# A nanobody interface with Prostate and testis expressed protein 4

The target, Prostate and testis expressed protein 4 from Hystricomorpha: MGVLAQVRHKQGLDKKGSEKIHTSEHPVKKMYTLLLLSFSLLGLREVRSLRCNTCIYSQQSRCMQGEGFCLAKNDEACATIYYYKSNEHLYSTHMCKYRCKEEHGRRGDLMRVTMCCYKNLCNIA

The starting nanobody: DVQLVESGGGLVQPGGSLRLSCAASESTIKDYSMAWYRQGPGEQRELVAVILSSGSPIYADSVKGRFTISRDNAKNMVYLLMSNLRPEDTAVYYCNRLGSEPWGQGTQVTVSS

Predicted starting complex, target first:
């Protein structure tokens, strides 16, 4: 869900024409050209939104509850956390995760593995 | 999605070594944690080793110190080097993305005198 203004004539370098009327300074064509150039430059700096899967828990490669999407905020990645017991997969969860770090923890026969990835919808079951 | 083909199994004596290979055919594996599992006769499938996308390995206690998992992202390959093999390592070995299904055919490893 880009910010609205994706692919629009932007950055007010713009802009303006206005009336101010005066902008008496330039022909409409010249002002339009400047707006197009500004839009092109903004397009080159496209806002990149990382979209991630969400799921409260998944089993056997299927989301069992809470299937959806989130837009990663600053410092978030797409994440999957895998839970195992006695080396058998119990379930996984999928989310946008702040400062995601690949890691694992083990306590007894329980194991938790966190995976992070940085492409749209990469955290699939 | 990614298709994975296991190979490298066979018959080996106790104390011997084998290297299993897992070839991914369609998509790159570089962004995924990959795993080896095994299933012995009459047993449930169990996790043997994981190789994280970062290259960090995780091992089941029963194979730690004897098995080495590795990956070659450029060739889309995952490997399991098995050393000092024991009869209880006899199983069909499967490769997959961590936590994923379905399973391939696997590769049979038999450790016997």

The target site combined strand residues, including Tyr82, Tyr84, Glu102's neighbour His104, Val113 and Met115, with loop residues such as Ser61, Glu102 itself and Ile124. Numbering ran sequentially along each chain, without an antibody scheme, and every substitution was in the binder.

All structures, and all judgments of whether binding rose, fell or held steady, were computed rather than measured. The starting design could not be placed reliably on the target.

## The CDR2 and CDR3 loops

The first candidate, carrying Leu52Trp and Ser53Tyr in CDR2, was predicted to be a weaker binder than the start. Aromatic rings offer plenty of surface to bury, but neither design had a dependable pose, so contacts could not explain the decline.

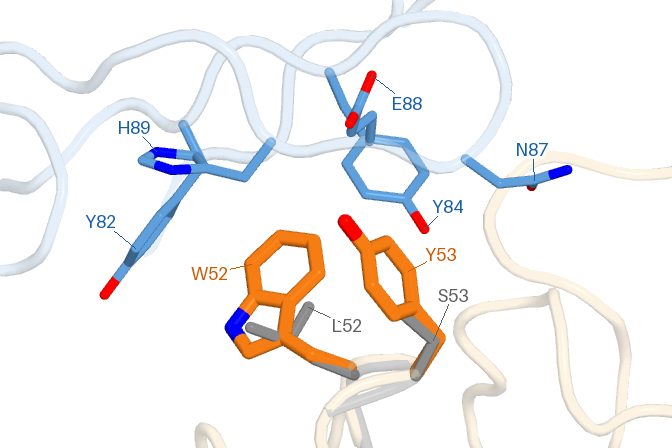
Leu52Trp and Ser53Tyr near target Tyr82, Tyr84 and Asn87, with the old binder laid onto the new pose, old side chains gray, new ones orange and target residues blue. Only one of the repeated predictions is pictured each time, with dashes for its possible hydrogen bonds; the text follows the consensus of the predictions, so the two can differ.

Swapped into the starting design, Arg97Gly and Ser100His in CDR3 impaired predicted binding. The pair removed a positive charge and added a ring. The pose remained uncertain, leaving no structural explanation.

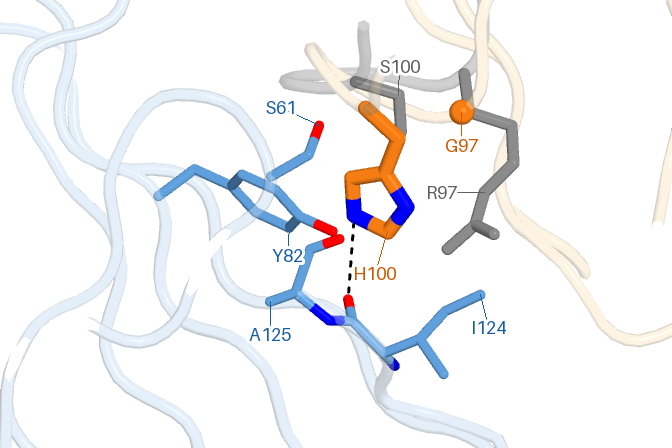
Arg97Gly and Ser100His with target Ser61, Tyr82, Ile124 and Ala125.

When Ser100Gly was introduced alone, the prediction was much tighter binding. A credible pose emerged, although Gly100 only grazed target Ser61. Glycine permits backbone angles that other residues resist, so it may have helped CDR3 settle against the site. This became the best design so far.

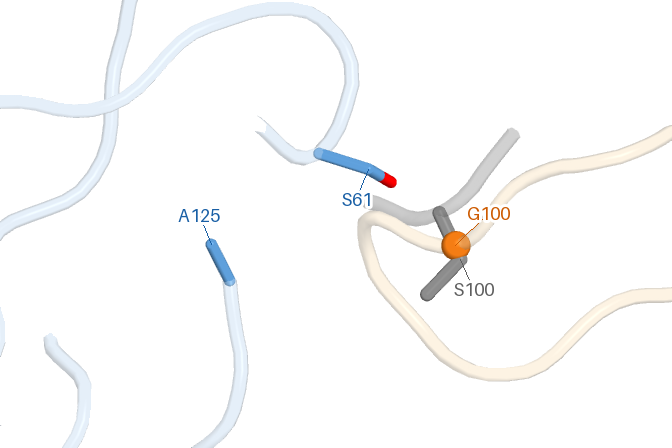
Ser100Gly with target Ser61 and Ala125.

The model estimated that Arg97Val greatly diminished binding. Arg97 had rested against target Ile124 and hydrogen-bonded to the backbone of target Ala125. With valine, the pose became unreliable. Arginine probably suited this position because it combines a long hydrocarbon stem with a hydrogen-bonding tip, whereas valine is short and wholly nonpolar.

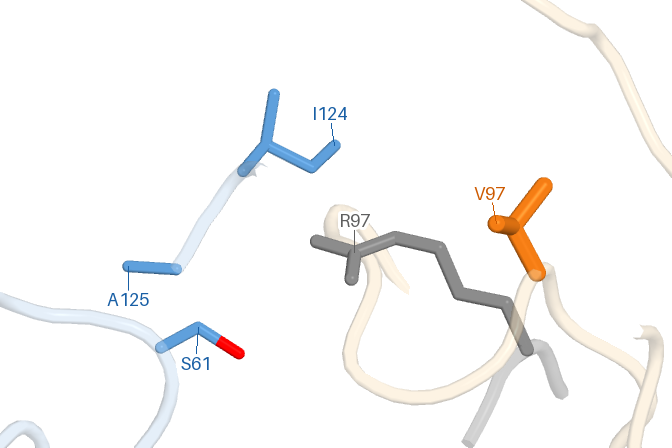
Arg97Val with target Ser61, Ile124 and Ala125.

The next candidate combined Ser53Thr and Glu101Gly, and its predicted hold on the target was much tighter. Thr53 kept a hydrogen bond to target Glu102, though not the one serine had made through its backbone. Gly101 gave up glutamate's packing against target Gln60 and Ser61 but retained the backbone bond to Ser61.

Nearby, the backbone of binder Gly99 switched its hydrogen bond from target Ser61 to Tyr84, and that of binder Leu98 released target Tyr82. This rearrangement may have seated CDR3 better, but neither substitution could be credited alone. Both were carried forward.

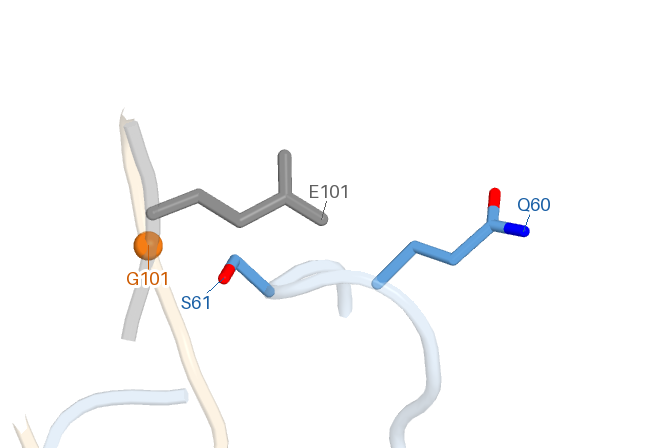
Glu101Gly with target Gln60 and Ser61.

Judged against this new best design, the Ser33Thr and Gly101Glu candidate had a far looser predicted hold. In CDR1, Ser33 had just brushed target Met115, whereas Thr33 hydrogen-bonded to target Glu102, and binder Ser54 lost a bond to that same glutamate. Glu101 leaned on target Ser61 without glycine's backbone bond.

Binder Leu98 also regained its bond to target Tyr82, while binder Gly99 lost its bond to target Tyr84. That partial reversal suggested that glutamate at 101 favored a poorer loop arrangement, although Thr33 could have contributed.

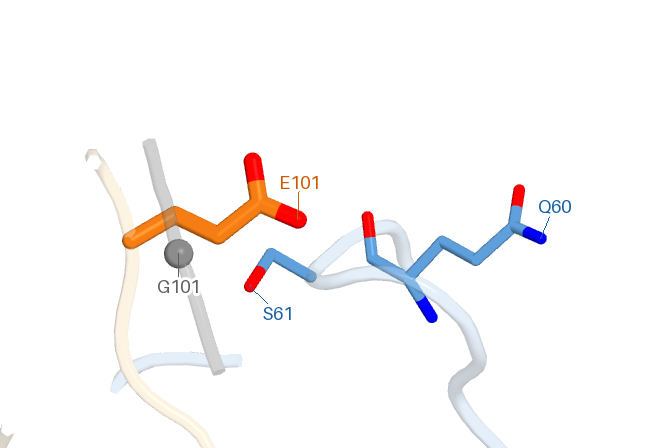
Gly101Glu with target Gln60 and Ser61.

## CDR3 and the flanking loops

The Asp31Arg and Gly99Arg candidate was predicted to bind far more weakly than the best design so far, and it had no trustworthy pose. Asp31 in CDR1 had formed a salt bridge with target Lys119, which arginine would be expected to repel. Gly99 had brought its backbone close to target Tyr84, where a long side chain might not fit. Either substitution could have been responsible.

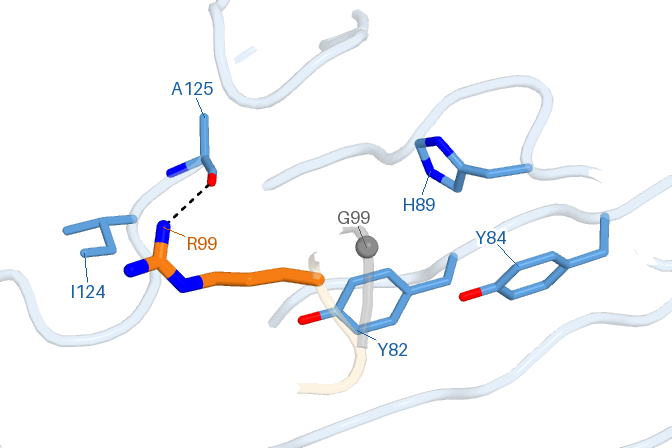
Gly99Arg with target Tyr82, Tyr84, His89 and Ile124.

Placed in the best design so far, Thr53Phe and Leu98Asn severely impaired predicted binding. Thr53 had hydrogen-bonded to target Glu102, and Leu98 had nestled among target Tyr82, Tyr84 and Val113. No convincing pose survived. The likely problem was mismatched chemistry: phenylalanine has no hydroxyl to offer a carboxylate, and asparagine's amide is poorly suited to a hydrophobic patch.

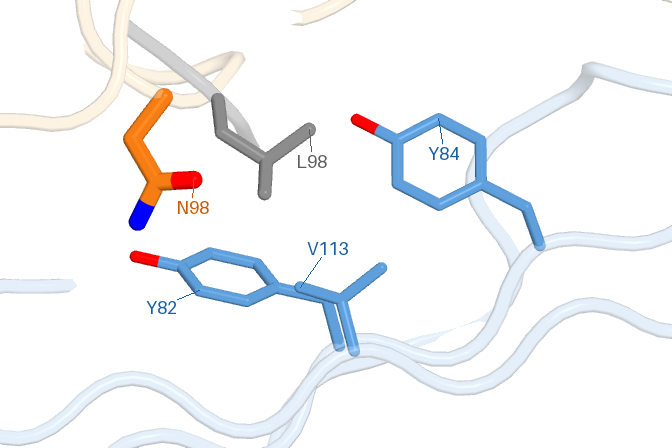
Leu98Asn with target Tyr82, Tyr84 and Val113, the variant superposed on the earlier pose.

With Leu98Ile and Gly99Leu introduced, the expected result was much looser binding. The model could no longer place the binder with confidence. Isoleucine preserved the hydrophobic character at 98 but branches closer to the backbone, while leucine added bulk beside the backbone bond to target Tyr84. Shape seemed to matter, though the two effects could not be separated.

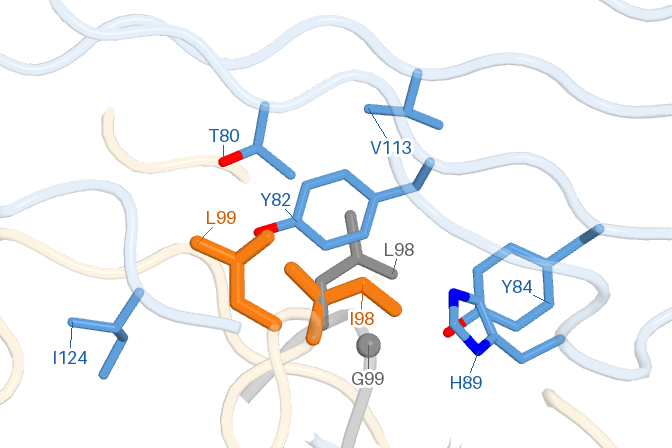
Leu98Ile and Gly99Leu with target Tyr82, Tyr84, His89 and Val113, the variant superposed on the earlier pose.

By the model's estimate, Ser54Tyr with Gly99Leu sharply diminished binding, and the pose was again uncertain. Ser54 had bonded to target Glu102 through both its backbone and its side chain. Tyrosine also has a hydroxyl, but holds it much farther out. The recurrence of Gly99Leu cast suspicion on that substitution without clearing Tyr54.

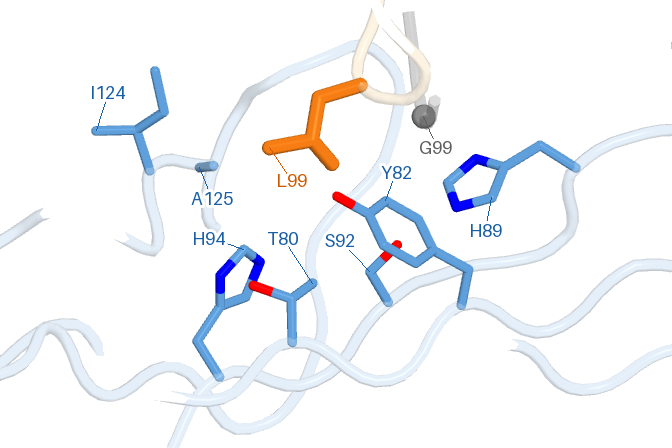
Gly99Leu with target Tyr82, His89, His94 and Ile124.

Ser33Asp and Leu98Glu came next, and their computed effect was a far looser hold. Ser33 had lain near target Met115 and Leu98 against the target's tyrosines, but the new candidate had no reliable pose. Burying carboxylates on such nonpolar surfaces would probably be costly, and Asp33 might also have been repelled by target Glu102.

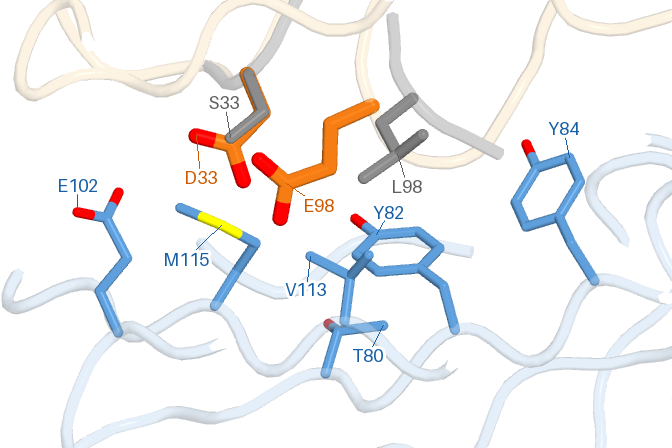
Ser33Asp and Leu98Glu with target Tyr82, Tyr84, Glu102 and Met115, the variant superposed on the earlier pose.

Compared with the best design so far, the Gly101Ser candidate's predicted hold was neither firmer nor looser. Serine preserved the backbone bond to target Ser61 and added contact with target Gln60, while binder Arg97 gained a hydrogen bond to target Ser61. A small side chain was apparently tolerated here, but the added contacts brought no clear benefit. Glycine was retained.

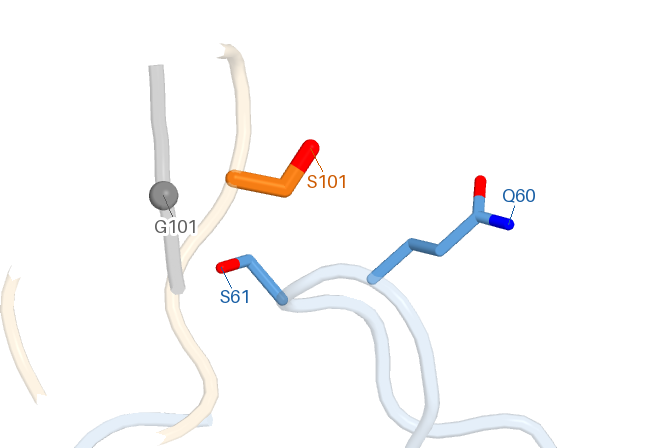
Gly101Ser with target Gln60 and Ser61.

## CDR1, CDR2 and the target's strands

The Ile58Tyr and Gly101Ser candidate was a far weaker predicted binder. Ile58 in CDR2 had lain against target His104. Tyrosine kept that contact, reached target Met111 and hydrogen-bonded to target Arg106, which also formed a salt bridge with binder Asp61. Ser101 kept its backbone bond to target Ser61.

Because Gly101Ser alone had been neutral, Tyr58 was the likely cause. The richer contacts did not explain the loss.

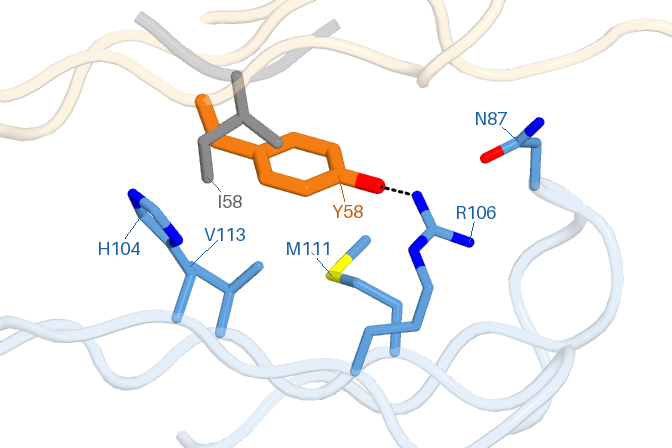
Ile58Tyr with target His104, Arg106, Met111 and Val113.

Swapped into the best design so far, Tyr32Val and Ser33Ala boosted predicted binding. Tyr32 had touched target Ile124, whereas valine made no consistent target contact. Ala33, however, sat snugly against target Met115, which serine had only skimmed. A methyl group plausibly suited methionine's nonpolar side chain better than a hydroxyl did, though neither substitution was tested separately. Both were carried forward.

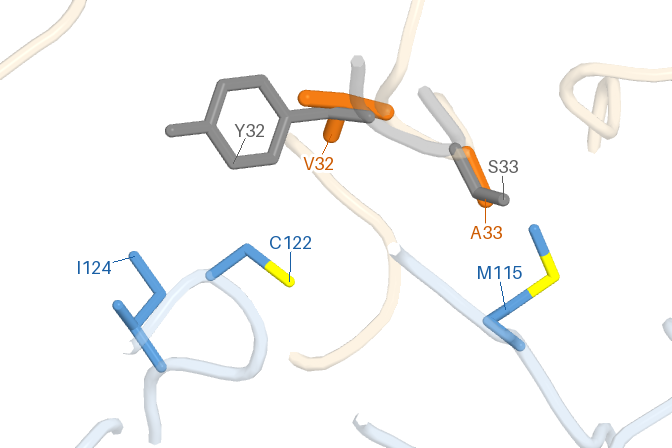
Tyr32Val and Ser33Ala with target Met115, Cys122 and Ile124.

Introducing Ala33Ile and Ile58Lys gave much looser predicted binding, with no dependable pose. Ala33 had fitted against target Met115, and Ile58 now spanned target His104 and Met111. Isoleucine may have been too large at 33, while lysine would have brought a positive charge to a partly nonpolar surface near target Arg106.

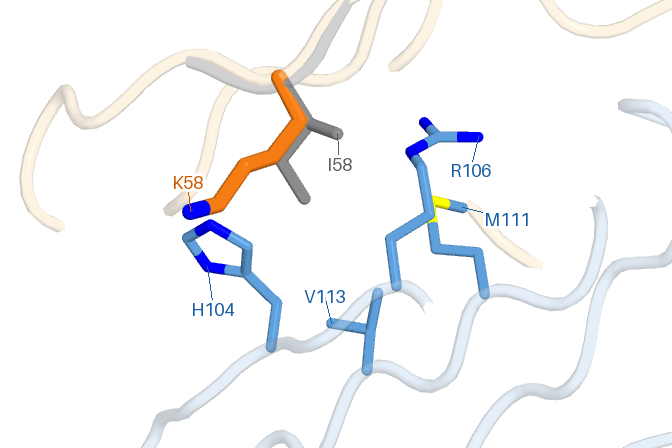
Ile58Lys with target His104, Arg106, Met111 and Val113, the variant superposed on the earlier pose.

The model estimated that Ala33Phe with Gly100Gln greatly diminished binding. Phe33 spread beyond alanine's contact with target Met115 to reach Glu102, Val113 and Thr114. Gln100 merely grazed target Ser61, where glycine had lightly touched both Ser61 and Tyr84.

Elsewhere, binder Thr53 lost contact with target Met115, and binder Arg97 lost its bond to target Ala125. The added bulk may have gained local packing by displacing more useful interactions.

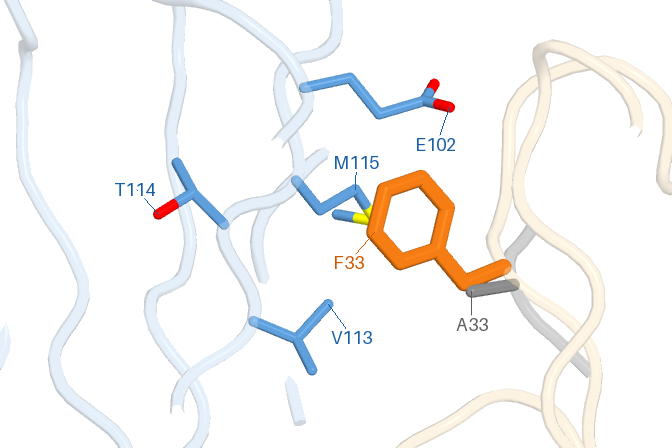
Ala33Phe with target Glu102, Val113, Thr114 and Met115.

Thr53Ser and Gly100Ser restored starting residues, and the predicted hold was looser. Ser53 regained its backbone bond to target Glu102 but lacked the contact threonine had by then made with target Met115. Ser100 bonded to the backbone of target Gln60 and met target His89.

Target Arg106 gained a salt bridge with binder Asp61, but also lay close to the like charge of binder Lys64. Losing threonine's methyl group or glycine's flexibility may have outweighed the new bonds.

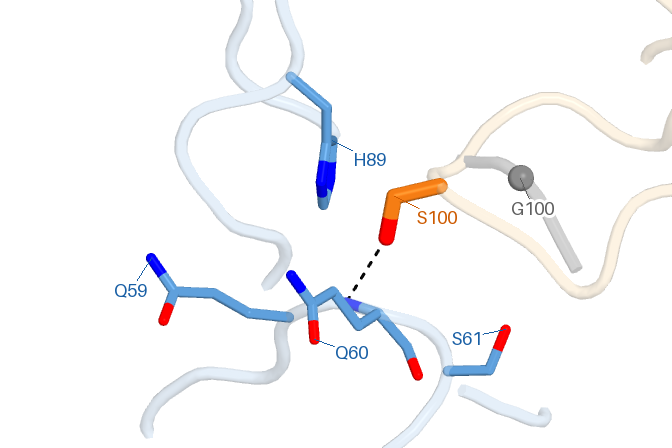
Gly100Ser with target Gln59, Gln60, Ser61 and His89.

Judged against the best design so far, the Leu52Thr and Gly99Tyr candidate had a far looser computed hold. Leu52 had rested on target Glu102, whereas threonine hydrogen-bonded to it and touched target Met115. Tyr99 lay against target Tyr82 but lacked glycine's backbone bond to target Tyr84.

Binder Leu98 also lost target Tyr84 while gaining Met115, and the binder's Thr53 and Arg97 lost their links to target Met115 and Ala125, respectively. As in the other candidates that replaced Gly99, a side chain there may have disturbed CDR3, though a second substitution always accompanied it.

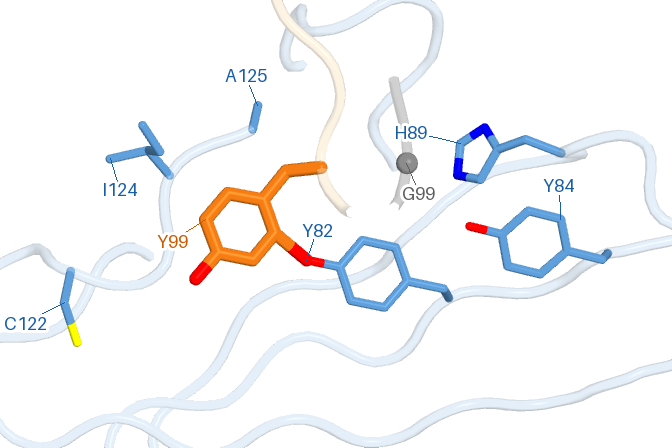
Gly99Tyr with target Tyr82, Tyr84, His89 and Ile124.

## The assembled interface

The best design overall carried Tyr32Val, Ser33Ala, Ser53Thr, Ser100Gly and Glu101Gly. It had a confidently modelled interface and was predicted to bind far better than the start.

Its sequence: DVQLVESGGGLVQPGGSLRLSCAASESTIKDVAMAWYRQGPGEQRELVAVILTSGSPIYADSVKGRFTISRDNAKNMVYLLMSNLRPEDTAVYYCNRLGGGPWGQGTQVTVSS

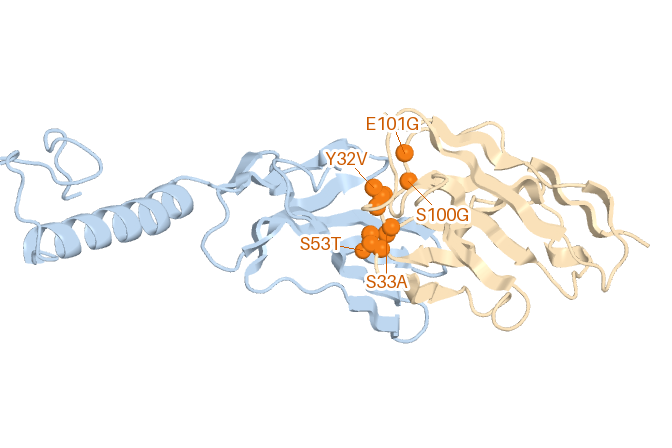
The whole final complex, with the target pale blue, the binder pale orange and side chains differing from the start as orange spheres.

## What the target wants from a binder

The predictions favored a compact CDR3. Binder Leu98 supplied a hydrophobic side chain for target Tyr82, Tyr84 and Val113, while Gly99 brought its backbone to target Tyr84. Arg97 provided both reach and hydrogen bonding at target Ile124 and Ala125. Glycine was preferred at 100, and glycine or serine served at 101.

Around target Glu102 and Met115, the predictions favored small hydroxyl-bearing residues at binder positions 53 and 54, Leu52 beside them, and alanine at 33. Binder Ile58 offered a moderate nonpolar surface to target His104 and Met111. The framework also contributed, although it was never varied: Tyr37 bonded to target Tyr84, and Leu47 met target Tyr84 and Asn87.

The predictions argued against bulk at binder positions 33, 53, 54 and 99, polar or charged residues at 98, valine at 97, and tyrosine or lysine at 58. Most of that evidence came from paired substitutions, so the individual preferences remained inferences. Overall, small residues that preserved the loops' fit were favored over larger ones that simply added contacts.